Client: Which surface of the target does this nanobody cover? The target is a HEPN AbiU2-like domain-containing protein from Alphaproteobacteria.

Target: MSESYPLTFNDEDLRLYEKLDAAARDLHDSMAYGAFIMKKGWKAKPWSRGSIYLQQSAFVTSMIVSYVRAFSTSFGWPKLPPAYVDAFDETEKALHERIVTQRNQLYAHTDSVSYPVKPWASEIHSDIIQFRVLELPYDDILKLAEMCRKIVHLCKVDQKAIKDRYL

Starting nanobody: QLQLVESGGGLVQAGGSLRLSCTASGSTARMGWFRQGPGKEREFVASIHVDFGTTYYVDSVKGRFTISRDNAKNTLYLQMNSLKSEDTAVYYCAAPILVILEDFQHWGKGTRVTVSS

This is the structural model for those sequences.
């Protein structure tokens, strides 16, 4: 009867393993937000009455932010490198770049202190717009989910390769 | 340890065709072809993701070269058609150790392709 034993990775392999795990979790979260949007059937526009557009916007933002977080560098912690994106075909790569751009525009346009933004958000006018609300057609949400699955698969392949060094 | 063995190089007339092969001794998620011409730096030619089949080519070979893989034989191919003198180089098969490390770190010995005019 065999006993299970904990594996002790060297520091470099542990760091890579943890990065892969964190990225996979971010991508799973992105897929979950996308699935929720589609389950709710949300198709509200910025001018729609009621709170549906607000709820939709929050989930679209979460979907985009979670996705990009897998590829973003945080201080001292680079995550997935561009080599993972090479698994994408041309249309997937285009969607990837659009989502990265949309996420960057969120931060650039919401940092009103650092930029010469219209005083309208800080005064009485709110119709000057720096960025537009994030919308993603359902076909793009489905494509993004498939993109997430591809990247998660690659993360698992690398994690297995690391683990195999210690067995 | 992943080992990569190229074959299929040779002398060919401009306009001709040649097929390079690379047999891998183990699993990898990506494989690619690089080349180094006389007095030049090594350059990327083509790559394929093993599981998804996605391919990439440098512009100068697009439409003329086709990368493919036989998963049963664990063999990578580069079909080179419409060869030009500029394609003369040593061609290397390559694979990354881990995709997260980005760099192609496993290399074959190379196979020489000479395109005569």
């Amino acid at each position: 009867m065999s006993e299970s034993y904990p594996l002790t990775f060297n520091d470099e392999d542990l760091r890579l393993y943890e990065k892969l795990d964190a990225a996979a979790r971010d991508l799973h979260d992105s897929m979950a937000y996308g699935a929720f949007i589609m389950k709710k059937g949300w198709k509200a526009k910025p001018w729609s009455r009621g709170s549906i557009y607000l709820q939709q916007s929050a989930f679209v933002t979460s979907m985009i932010v979670s996705y990009v977080r897998a590829f973003s560098t945080s201080f001292g912690w680079p995550k997935l490198p561009p080599a993972y994106v090479d698994a994408f075909d041309e249309t997937e790569k285009a969607l990837h770049e659009r989502i990265v751009t949309q996420r960057n525009q969120l931060y650039a346009h919401t940092d009103s202190v650092s930029y010469p933004v219209k005083p309208w958000a800080s005064e009485i006018h709110s119709d000057i717009i720096q960025f537009r609300v994030l919308e993603l057609p359902y076909d793009d949400i489905l494509k993004l989910a498939e993109m997430c699955r591809k990247i998660v698969h690659l993360c698992k392949v690398d994690q297995k390769a690391i683990k195999d060094r210690y067995l | 340890q992943l080992q990569l063995v190229e074959s299929g190089g040779g002398l060919v007339q401009a306009g001709g065709s040649l097929r390079l092969s690379c047999t891998a001794s183990g699993s990898t998620a990506r494989m690619g072809w690089f080349r180094q011409g006389p007095g030049k730096e090594r350059e990327f030619v083509a790559s394929i993701h093993v599981d998804f089949g996605t391919t990439y080519y440098v512009d100068s070979v697009k439409g003329r070269f086709t990368i493919s893989r036989d998963n049963a034989k664990n063999t990578l191919y580069l079909q080179m058609n419409s060869l030009k003198s500029e394609d003369t180089a040593v061609y290397y098969c390559a694979a990354p150790i881990l995709v997260i490390l980005e760099d192609f770190q496993h290399w074959g010995k190379g196979t020489r392709v000479t395109v005569s005019s």

Consultant: A mostly helical patch, where hydrophobic L16, Y84, A87 and L154 lie among polar D86, H153 and D158. All structures and outcomes here are computed predictions, untested by experiment. Numbering is sequential along each chain. Substituted positions are the nanobody's, and the residues they touch are the target's.

Client: L98 rests against D158 and I162, V99 against A83 and Y84, and E102 against P81 and A83. Claim: L98Y, V99L and E102D make a better binder. Agree or disagree?

Consultant: Disagree; predicted binding is far worse. No reliable pose emerges, so contacts cannot explain why. The start remains the working design.

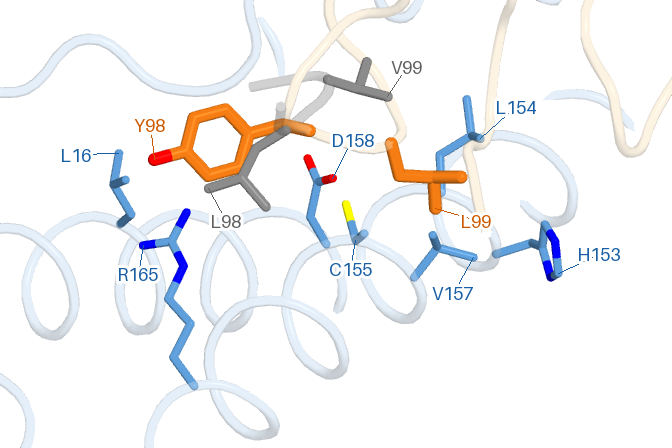
L98Y and V99L laid onto the earlier pose near target L154 and D158, with old side chains gray, new ones orange and target residues blue. The close-ups each come from a single predicted structure, whose polar contacts are dashed; the discussion ignores those that don't recur across predictions.

Client: A29 grazes L154 and V157, while I100 nestles against L16, L20, P81 and Y84. Does binding get worse or better with A29F and I100R?

Consultant: Far worse, by prediction, with no dependable pose. A charge in that hydrophobic patch may be costly, though the bulky phenylalanine could also contribute.

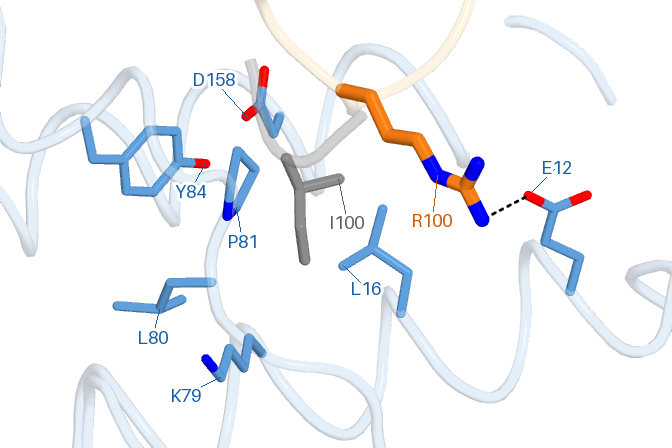
I100R with target L16, P81 and Y84.

Client: H49 hydrogen-bonds to the backbone of D86 and A87, and L98 touches D158 and I162. Do H49W and L98M impair binding?

Consultant: No, predicted binding improves, and this becomes the working design. W49 keeps the D86 bond and spreads over A83, D86, A87 and L154, while M98 adds A161. Broader packing may outweigh the loss of nanobody R30's salt bridge to D86.

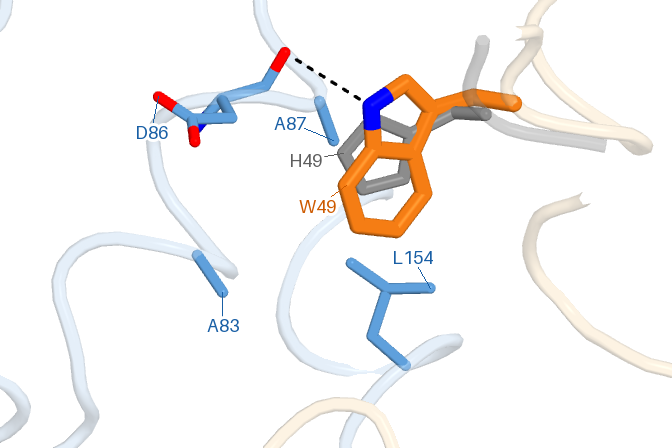
H49W with target A83, D86, A87 and L154.

Client: T54 touches A87 and bonds to its backbone; E102 touches P81. I wonder how T54D and E102D affect recognition.

Consultant: Predicted recognition suffers badly, and the pose is unresolved. Aspartate may be unwelcome beside A87, but neither substitution is isolated.

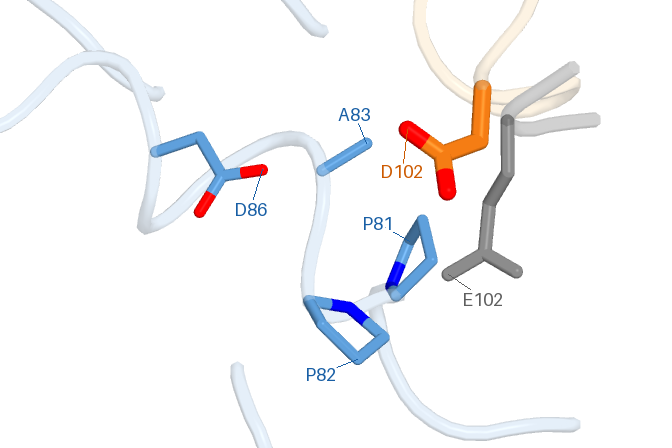
E102D with target P81 and A83.

Client: R30 and P96 have no steady contacts, and L101 brushes L16. Sort R30K, P96K and L101T together: stronger binder, weaker binder or no change.

Consultant: Stronger binder, as modelled, and all three carry forward. K30 forms a salt bridge with D86, K96 skims A83, and T101 holds no contact. Restored charge pairing is a plausible reason, as is nanobody V99's added packing against L154 and D158.

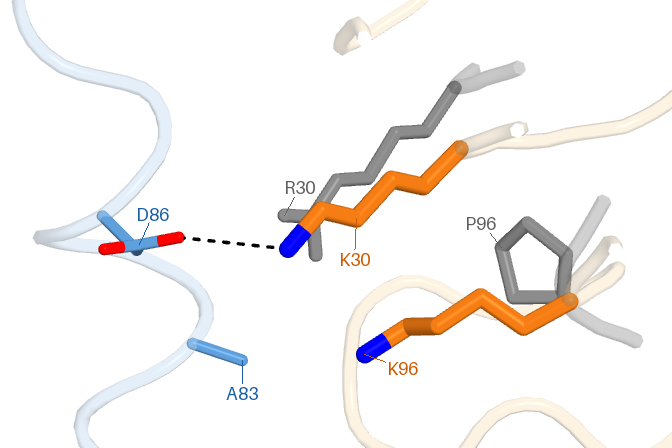
R30K and P96K with target A83 and D86.

Client: D51 hydrogen-bonds to H153, Y56 bonds to D86 and K93, and K96 skims A83. Claim: D51L, Y56I and K96R beat the working design. Agree or disagree?

Consultant: Disagree; computed binding is much worse. L51 still touches H153 without bonding, I56 loses contact, and R96 only skims A83. The missing hydrogen bonds probably matter.

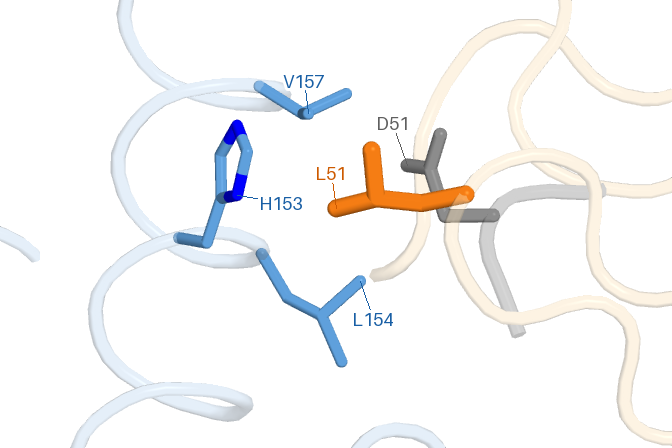
D51L with target H153, L154 and V157.

Client: F52 lies against K150, H153 and L154, and M98 against D158, A161 and I162. Is binding worse or better with F52Y and M98H?

Consultant: It is expected to be far worse. Both add polarity at packing positions, which may hurt, but there is no trustworthy pose to confirm that.

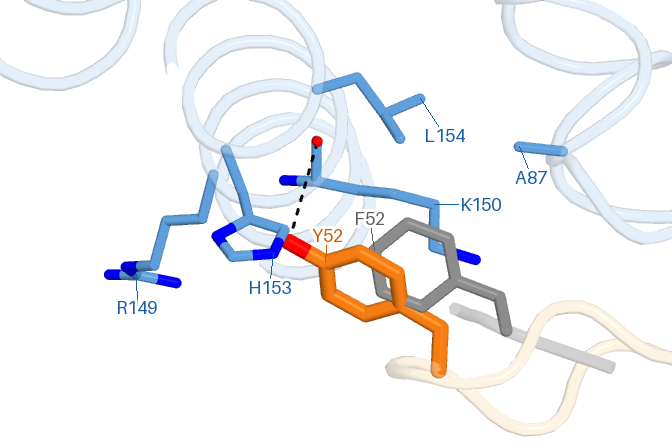
F52Y with target K150, H153 and L154.

Client: V99 touches Y84, L154 and D158; I100 touches L16, P81, Y84 and D158. Both backbones bond to D158. Do V99P and I100N impair binding?

Consultant: Yes, predicted binding is severely impaired. Proline has no backbone NH and loses its D158 bond, while N100 keeps its own but leaves L16 and Y84. Either loss could be responsible.

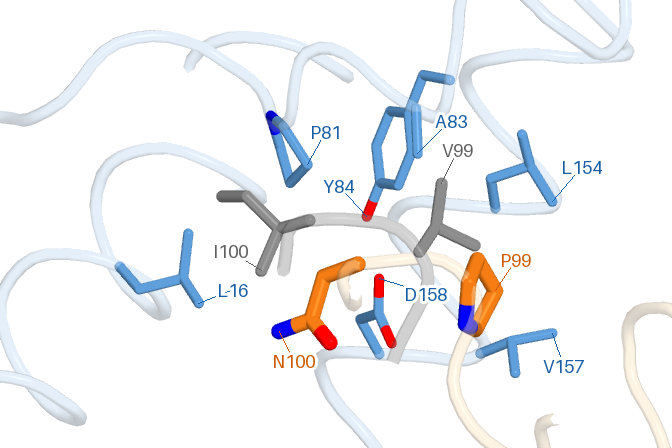
V99P and I100N with target L16, Y84 and D158.

Client: Neither A29 nor T101 has a lasting contact. What do A29V and T101L do to recognition?

Consultant: Predicted recognition looks essentially the same, so the working design stays. V29 reaches V157 and L101 finds no partner. Packing lost at nanobody W49, D51 and T54 may offset the gain.

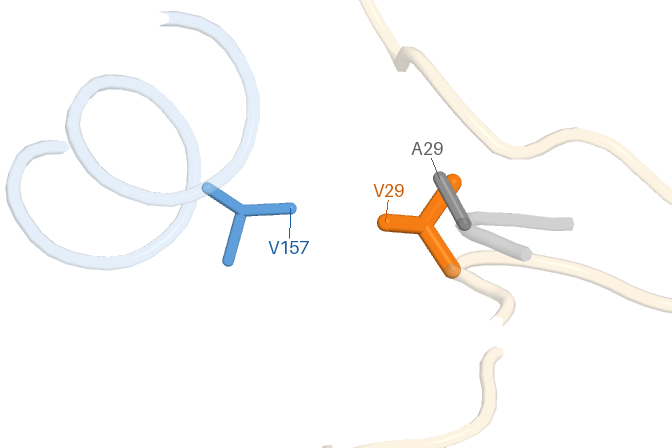
A29V with target V157.

Client: A29 is still free, and T54 touches A87 and bonds to its backbone. Sort A29V with T54V: stronger, weaker or no change.

Consultant: Stronger, by prediction, giving a new working design. V29 only brushes V157, while V54 trades the hydrogen bond for packing along A87, F88 and D89. A nonpolar side chain seems to suit this target loop, although V29 may share the credit.

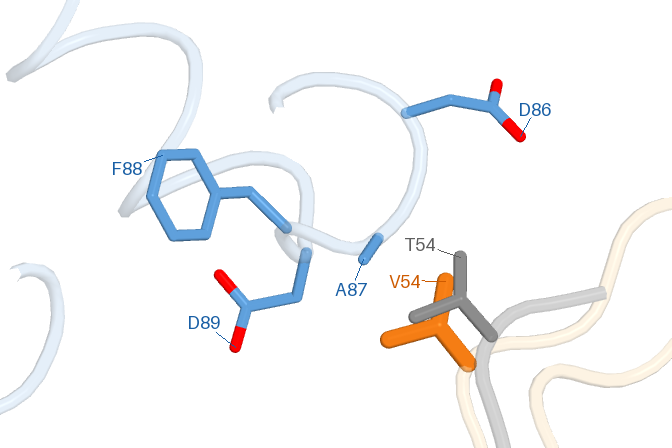
T54V with target A87, F88 and D89.

Client: Y56 bonds to D86 and K93. V99 touches A83, Y84, L154 and D158, and I100 touches L16, P81 and Y84. Claim: Y56V, V99T and I100Y improve binding. Agree or disagree?

Consultant: Disagree; predicted binding is about equal, and none is kept. V56 loses contact and T99 packs only against A83 and Y84, but Y100 retains isoleucine's partners. Both backbone bonds to D158 survive, which may explain the tolerance.

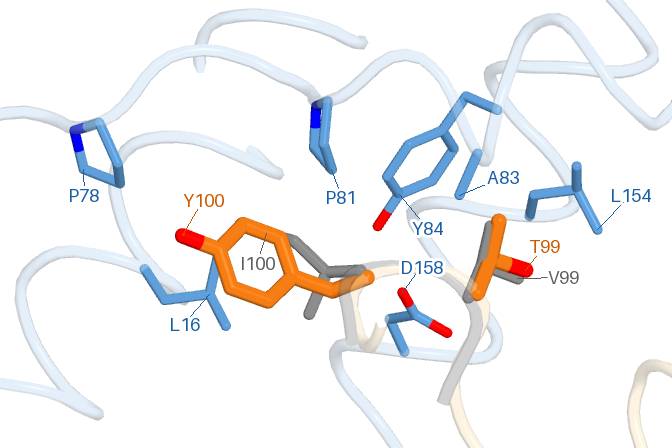
V99T and I100Y with target L16, Y84 and D158.

Client: V54 lies along A87, F88 and D89, and Y56 bonds to D86 and K93. Worse or better with V54D and Y56L?

Consultant: Far worse, as computed. D54 gains a salt bridge with K150 but approaches negatively charged E92. L56 loses contact, and nanobody K30 loses its bridge to D86. Repulsion and lost contacts probably outweigh the new pairing.

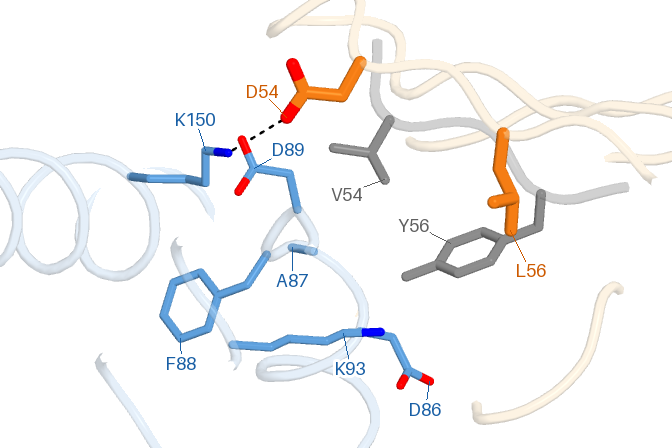
V54D and Y56L with target D86, D89, K93 and K150.

Client: D51 bonds to H153, and F52 covers K150, H153 and L154. Do D51G and F52T impair binding?

Consultant: Yes, modelled binding drops sharply. G51 holds nothing, and T52 instead touches A87 and bonds to its backbone. These smaller residues apparently give up the grip on the target's H153 helix.

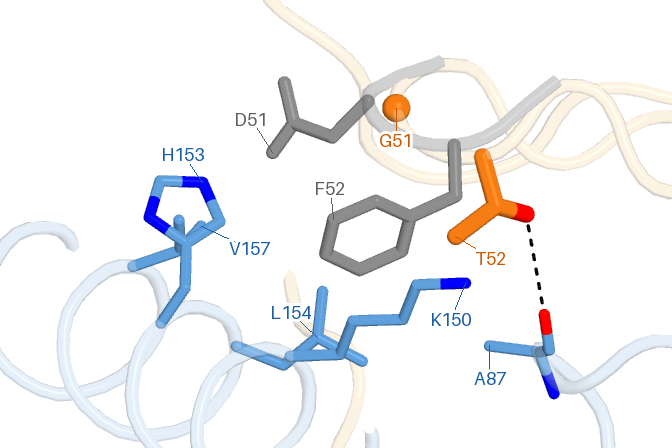
D51G and F52T with target A87, K150 and H153.

Client: M98 meets D158, A161 and I162, and I100 meets L16, P81 and Y84. Help me understand how M98F and I100Y affect recognition.

Consultant: It is predicted to stay much the same, so neither carries forward. F98 packs against A161 and R165. Y100 swaps Y84 packing for D158, keeps its backbone bond and adds a hydrogen bond to R165. Gains and losses seem to cancel.

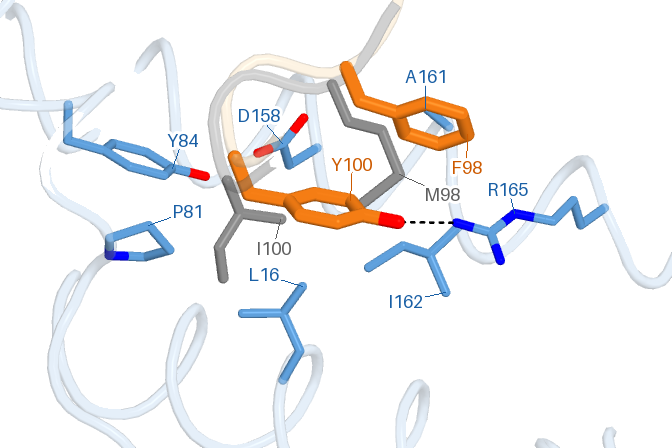
M98F and I100Y with target D158, A161 and R165.

Client: F52 covers K150, H153 and L154, and Y56 bonds to D86 and K93. Sort F52R with Y56R: stronger, weaker or no change.

Consultant: Much weaker, by prediction. R52 forms a salt bridge with E92 but leaves H153 and L154 and sits near K150, while R56 sits near K93. Placing positive charges beside those lysines probably compounds the lost packing.

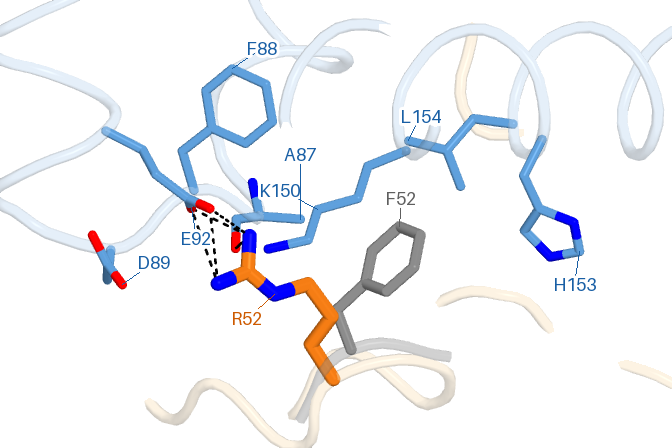
F52R with target E92, K150 and H153.

Client: D51 bonds to H153, and I97 grazes D158 and A161. Claim: D51I and I97L make a better binder. Agree or disagree?

Consultant: Disagree; expected binding is far worse. L97 grazes the same residues, while I51 touches H153 without bonding, and nanobody K30's salt bridge disappears. The lost H153 bond is a likely cause, consistent with the leucine and glycine designs.

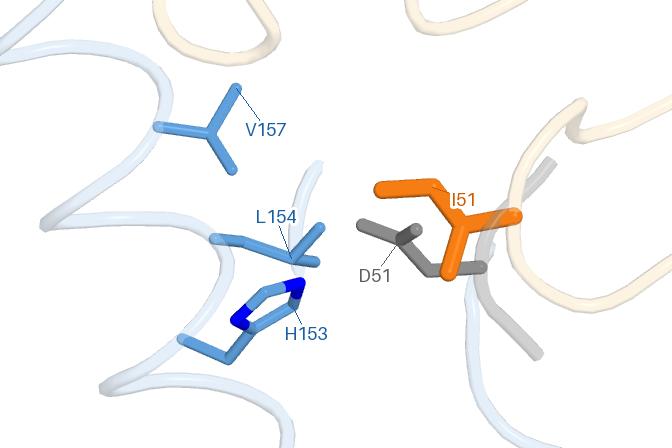
D51I with target H153, L154 and V157.

Client: D51 bonds to H153, and V99 sits among A83, Y84, L154 and D158. Is binding worse or better with D51Q and V99K?

Consultant: Far worse, as modelled, with no convincing pose. Lysine may fit poorly in valine's largely hydrophobic site, and glutamine may not replace aspartate, but no contacts settle it.

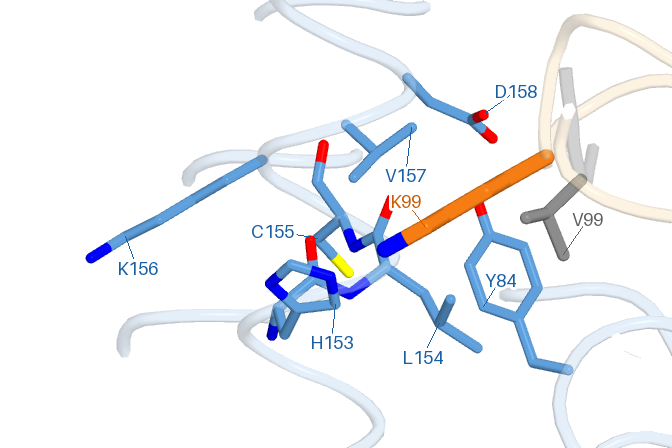
V99K laid onto the earlier pose near target Y84, L154 and D158.

Client: Which design is best overall?

Consultant: The one carrying A29V, R30K, H49W, T54V, P96K, L98M and L101T. It is predicted to bind far better than the start, with a confidently modelled interface.

Its sequence: QLQLVESGGGLVQAGGSLRLSCTASGSTVKMGWFRQGPGKEREFVASIWVDFGVTYYVDSVKGRFTISRDNAKNTLYLQMNSLKSEDTAVYYCAAKIMVITEDFQHWGKGTRVTVSS

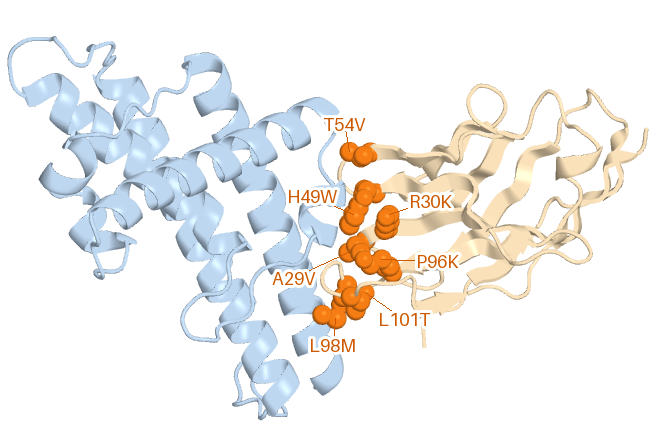
The final complex, with the target pale blue, the nanobody pale orange and side chains that differ from the start as orange spheres.

Client: What does this target want from a binder?

Consultant: The predictions favor hydrophobic packing supported by well-placed polar bonds. On the nanobody, that means aspartate at 51 bonding to H153, phenylalanine at 52 against the same helix, and valine at 54 along A87 to D89. K30, W49 and Y56 gather around target D86, though one design loses Y56 without a net cost.

Nanobody positions 98 to 100 favor uncharged packing side chains, with the backbones of 99 and 100 bonded to target D158. Methionine, valine and isoleucine serve, while phenylalanine at 98, threonine at 99 and tyrosine at 100 are tolerated in combination.

The predictions disfavor designs that replace D51 or F52, put aspartate at 54, place proline at 99, or bring positive charge to 99 or 100. Because every substitution comes with others, these individual preferences remain inferences.